# Shaping a nanobody against a DUF600 protein

The surface this nanobody covers belongs to a DUF600 family protein from Microbulbifer. It consists mostly of helices, with loops at the edges, and mixes hydrophobic, polar and charged side chains.

Target: MTEEQLIYKSIAQLIYNVTPDSRKKIHFIFFKKPHSHVTTIWNGNYLEKEGSFTLKHDASKAINDLFLTLYEKQSDFNLANWNVVHFILHENGSKFEIKYDFSSELDEKKLPFWKYCNRYKKPENKKAKFLRFLHFKWFRRA

Starting nanobody: QVQLQESGGGLVQAGGSLRLSCAASGSTEDIYSMGWYRQAPGKQREFVAISVLGKEHYAGSVKGRFTISRDNAKNTVYLQMNSLEPEDTAVYYCNVLDYYGSYWGQGTQVTVSA

Residues are numbered sequentially along each chain, not by an antibody scheme, and CDR1 to CDR3 are the nanobody's variable loops. Every structure and change in binding here is computed rather than measured.

Each candidate is compared with the parent sequence, the best design so far. At first that is the starting nanobody, which has no reliable placement on the target.

## 1. Positions 52, 57 and 100

What happens with leucine in place of Val52 and lysine in place of His57 in CDR2, plus leucine in place of Tyr100 in CDR3?

Result: Predicted binding is weaker. Neither design docks convincingly, so contacts cannot say why.

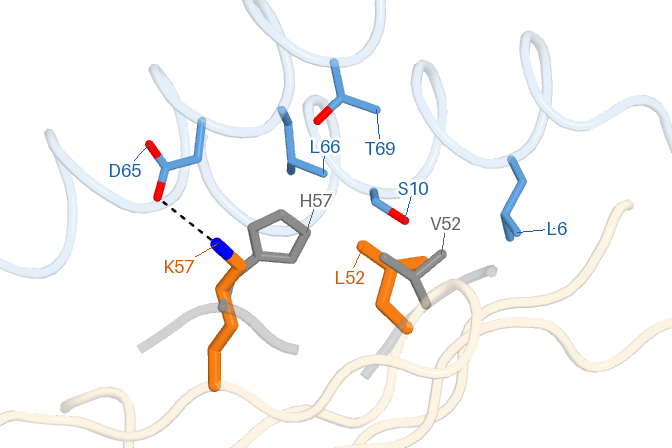
The swaps at 52 and 57 near target Leu6, Ser10 and Asp65, with old side chains gray, new ones orange and target residues blue. Throughout, dashed lines are the polar contacts of just the one model drawn; a bond that most other predictions lack is treated as absent in the text.

## 2. Positions 99 and 101

How does CDR3 fare with arginine in place of Tyr99 and leucine in place of Gly101?

Result: The modelled interaction gets weaker. The loop gains charge and loses a flexible glycine, but no dependable pose shows whether either matters.

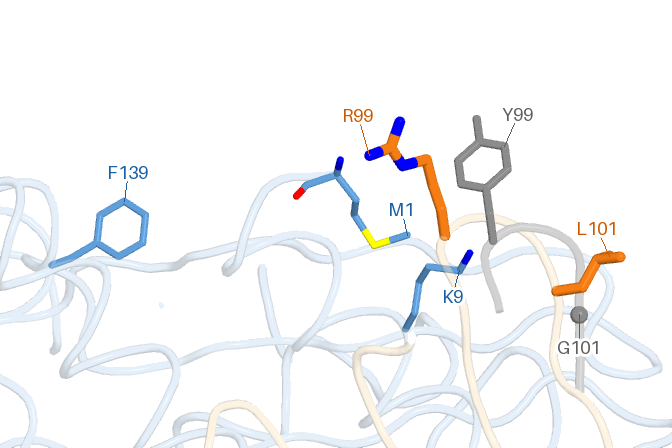
The swaps at 99 and 101 near target Met1, Lys9 and Phe139.

## 3. Positions 57, 97 and 100

What about lysine in place of His57, glutamate in place of CDR3's Leu97 and leucine in place of Tyr100?

Result: This combination weakens predicted binding. Placement remains uncertain, leaving the cause open.

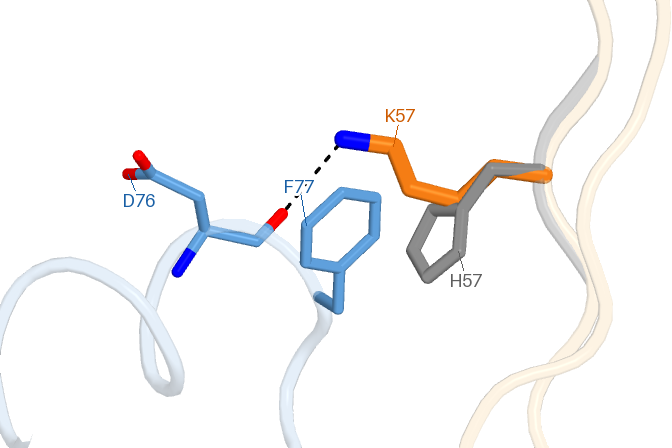
The swap at 57 near target Asp76 and Phe77, with the old binder laid onto the new pose.

## 4. Position 95

What does aspartate in place of Asn95 do at the base of CDR3?

Result: The modelled interaction gets much stronger. A credible pose appears, with Asp95 hydrogen-bonded to the target's Gln13 and Asn17. A carboxylate readily accepts hydrogen bonds from such amides, which may help seat the nanobody in this background. This candidate becomes the parent sequence.

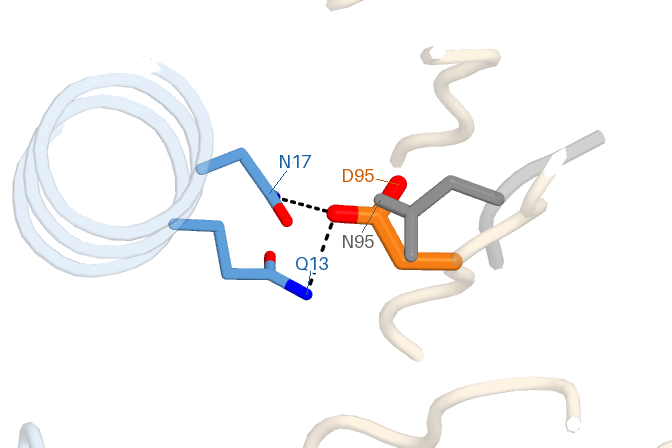
Aspartate at 95 beside target Gln13 and Asn17.

## 5. Positions 97, 98 and 103

How does CDR3 respond to tryptophan in place of Leu97, glycine in place of Asp98 and phenylalanine in place of Tyr103?

Result: Predicted binding is far weaker, and the pose becomes unreliable. In the parent, Leu97 rests against the target's Leu6 and Lys9, Asp98 grazes its Met1, and Tyr103 makes no consistent contact. Tryptophan may be too bulky, though the swaps cannot be separated.

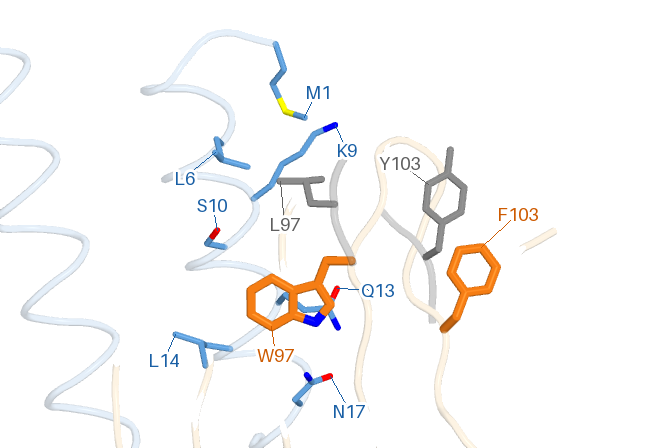
The swaps at 97 and 103 near target Leu6, Lys9 and Gln13.

## 6. Positions 95, 97 and 98

What follows from asparagine in place of Asp95, arginine in place of Leu97 and asparagine in place of Asp98?

Result: The modelled interaction weakens sharply, with no trustworthy placement. The swaps remove the carboxylate that bonds to the target's Gln13 and Asn17 and put positive charge near its Lys9. Either could contribute.

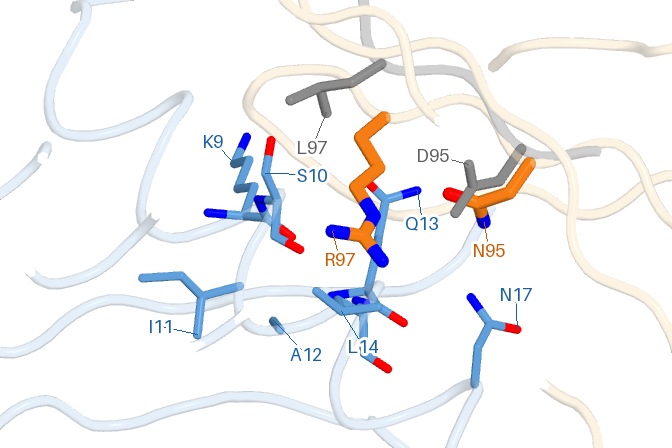
The swaps at 95 and 97, laid onto the parent's pose, near target Lys9, Gln13 and Asn17.

## 7. Positions 97 and 102

How do glutamate in place of Leu97 and aspartate in place of Ser102 affect CDR3?

Result: Much weaker binding is predicted, and the docking turns uncertain. Ser102 lies against the target's Gln13 in the parent. Glutamate might seem a partner for target Lys9, but burying charges at these packed positions could cost more than it returns.

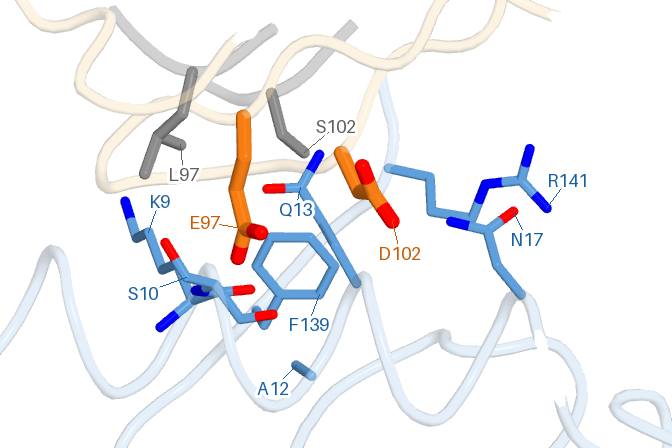
The swaps at 97 and 102, laid onto the parent's pose, near target Lys9, Gln13 and Arg141.

## 8. Position 32

What changes with phenylalanine in place of Tyr32 in CDR1?

Result: Predicted binding is essentially unchanged, so the parent stays. Without its hydroxyl, the ring keeps touching the target's Leu6 and trades Met1 for Lys9. Binder Tyr37 replaces Arg45 in bonding to target Asn17, and other gains and losses seem to balance.

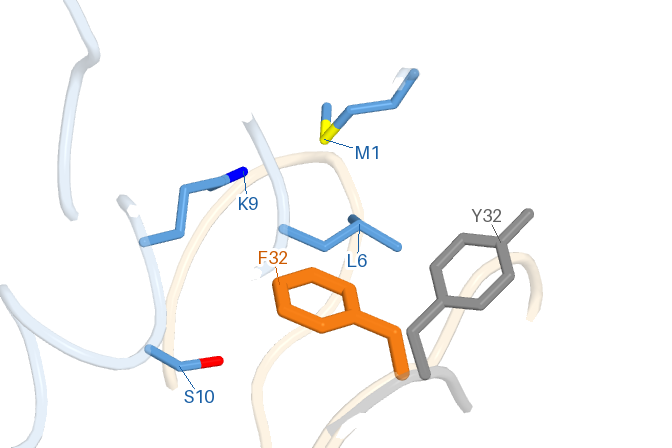
Phenylalanine at 32 near target Met1, Leu6 and Lys9.

## 9. Positions 97 and 103

What comes of lysine in place of Leu97 with phenylalanine in place of Tyr103?

Result: The modelled interaction is far weaker and lacks a settled pose. Since Tyr103 has no stable target contact, the likelier cause is losing leucine's hydrophobic fit against the target's Leu6 and Lys9, though that swap is not isolated.

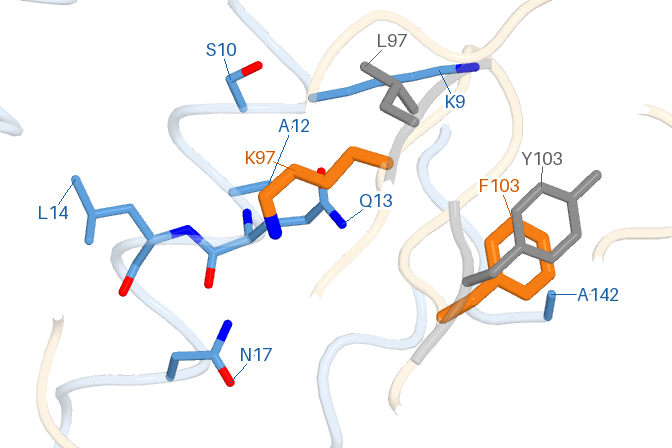
The swaps at 97 and 103, laid onto the parent's pose, near target Lys9, Gln13 and Asn17.

## 10. Positions 57 and 102

What is the effect of phenylalanine in place of His57 and alanine in place of Ser102?

Result: Predicted binding is stronger. Histidine touches the target's Asp65, while phenylalanine also reaches Leu66, a natural partner for a nonpolar ring. Residue 102 leaves target Gln13 to rest on Trp138 and form a backbone-to-backbone hydrogen bond with Arg141. The swaps share the credit, and both enter the parent sequence.

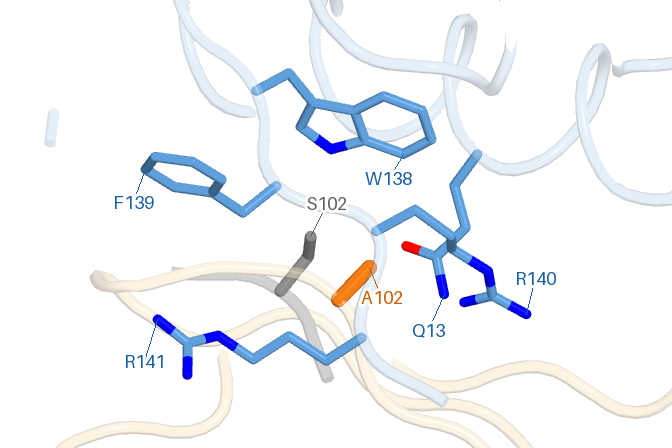
Alanine at 102 near target Gln13, Trp138 and Arg141.

## 11. Position 102

How does asparagine in place of Ala102 compare?

Result: The modelled interaction gets weaker. Asparagine hydrogen-bonds to the target's Gln13 but gives up Trp138 and Arg141, and binder Asp95 loses its bond to target Asn17. The larger polar side chain may disturb its neighbours, so a new hydrogen bond need not be a net gain.

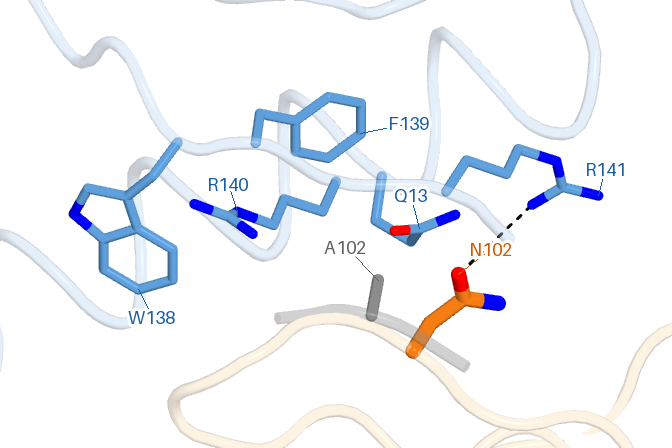
Asparagine at 102 near target Gln13, Trp138 and Arg141.

## 12. Positions 32, 58 and 95

What happens with phenylalanine in place of Tyr32, lysine in place of CDR2's Tyr58 and asparagine in place of Asp95?

Result: Stronger binding is predicted, and all three swaps carry forward. Phe32 again exchanges the target's Met1 for Lys9 while keeping Leu6. Asn95 bonds to target Asn17 but not Gln13, so the negative charge is dispensable in this background. Residue 58 makes no lasting contact before or after.

Elsewhere, binder Ser61 gains a hydrogen bond to target Asp58 and binder Tyr99 meets target Leu6, while Ala102 leaves target Trp138. No single swap can claim the gain.

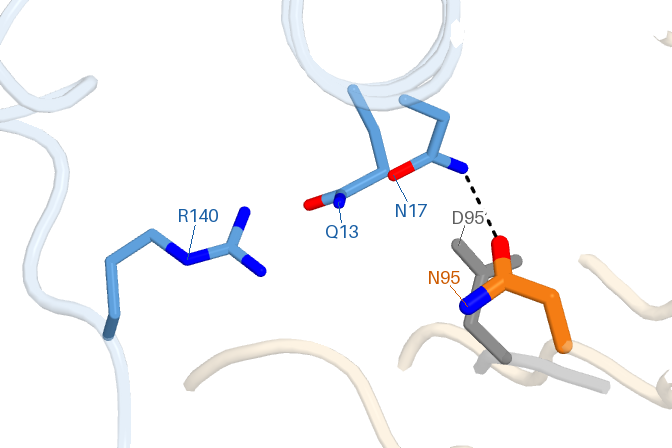
Asparagine at 95 near target Gln13, Asn17 and Arg140.

## 13. Position 52

What does asparagine in place of Val52 bring to CDR2?

Result: Predicted binding weakens. Valine only brushes the target's Ser10 and Leu66. Asparagine hydrogen-bonds to Ser10, but the binder's Leu53 loses contact with target Ile7. A polar amide may suit this partly hydrophobic patch poorly.

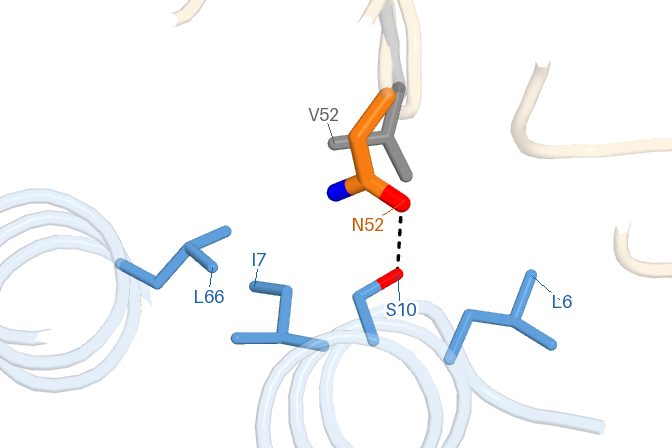
Asparagine at 52 near target Ile7, Ser10 and Leu66.

## 14. Position 57

How does isoleucine in place of Phe57 fare?

Result: The modelled interaction holds about level, and Phe57 stays. Isoleucine keeps the target's Asp65 and Leu66 and adds Ala62, while binder Phe47 loses target Ala59. Hydrophobic bulk seems to matter more here than an aromatic ring.

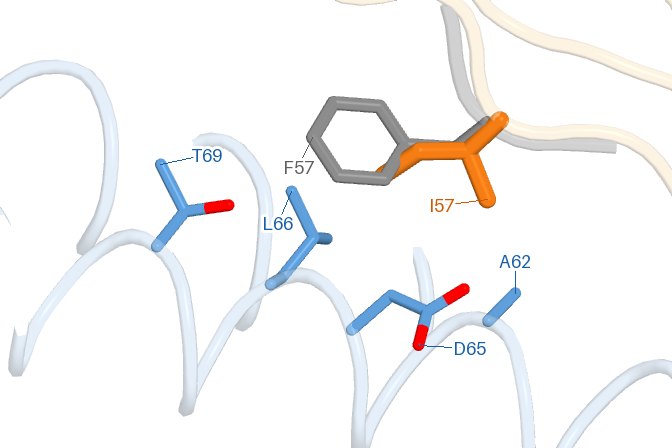
Isoleucine at 57 near target Ala62, Asp65 and Leu66.

## 15. Positions 53 and 103

What follows from proline in place of CDR2's Leu53 and alanine in place of Tyr103?

Result: Predicted binding is far weaker, with no convincing pose. In the parent, Leu53 lies against the target's Glu3 and Ile7, and Tyr103 skims its Arg141. Proline could remove that packing and bend CDR2, while losing the tyrosine could unsettle CDR3.

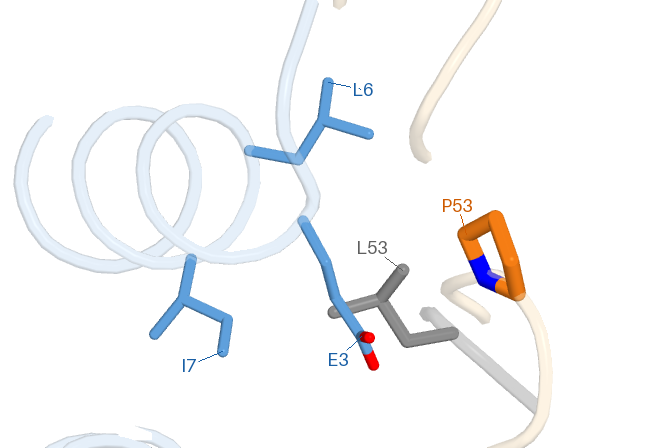
Proline at 53 near target Glu3, Leu6 and Ile7.

## 16. Positions 32 and 99

What about methionine in place of Phe32 and phenylalanine in place of Tyr99?

Result: The modelled interaction gets weaker. Residue 32 keeps the target's Leu6 but shifts from Lys9 to Met1. Residue 99 keeps Met1, loses Leu6 and gains a backbone hydrogen bond to Lys9. Looser packing around Leu6 is a plausible cause, though either swap could be responsible.

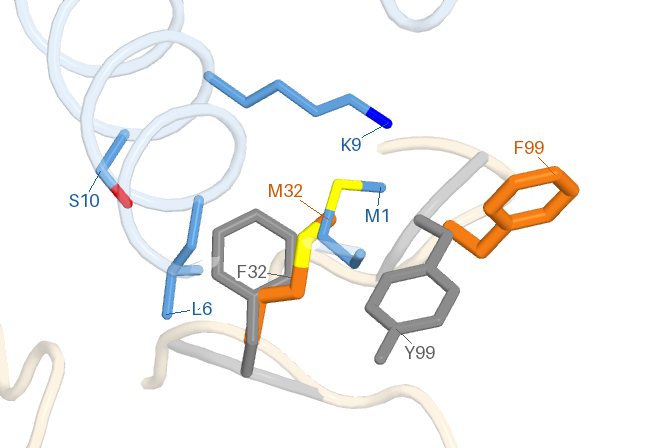
The swaps at 32 and 99 near target Met1, Leu6 and Lys9.

## What this target wants from a binder

The best design is candidate 12: QVQLQESGGGLVQAGGSLRLSCAASGSTEDIFSMGWYRQAPGKQREFVAISVLGKEFKAGSVKGRFTISRDNAKNTVYLQMNSLEPEDTAVYYCNVLDYYGAYWGQGTQVTVSA

It differs from the start at Phe32, Phe57, Lys58 and Ala102. Its predicted binding is far stronger, although confidence in the interface is only moderate.

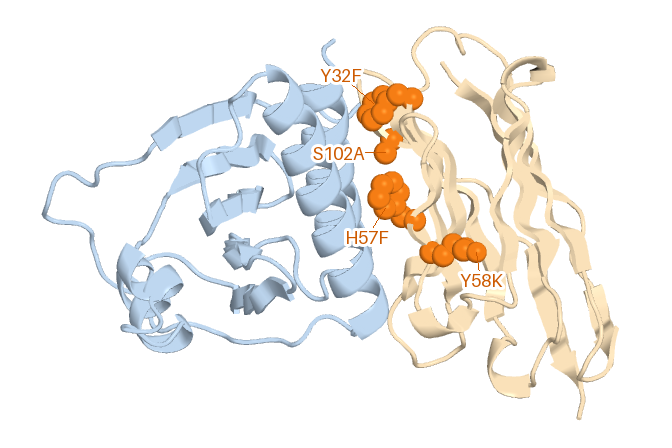
The final complex, with the target pale blue, the binder pale orange and side chains that differ from the start as orange spheres.

The predictions favor hydrophobic side chains along the target's helices. Aromatic residues at binder positions 32 and 99 cover target Leu6, binder Leu53 meets Ile7, and phenylalanine or isoleucine at 57 covers Leu66. Binder Leu97 and a small residue such as alanine at 102 sit against target Gln13.

Polar contacts secure this packing. Binder position 95 bonds to target Asn17 through aspartate or asparagine, depending on the surrounding sequence, and binder Lys55 forms a salt bridge with target Glu72. The framework, unchanged throughout, also contributes: Tyr37 and Phe47 cover target Leu14, Tyr37 and Arg45 bond to Asn17, Glu46 pairs with Lys56, and Ser61 bonds to Asp58.

The predictions disfavor asparagine at binder positions 52 and 102, despite the hydrogen bonds it makes. Charge or extra bulk at 97 and proline at 53 also look risky, though each appears only alongside other swaps.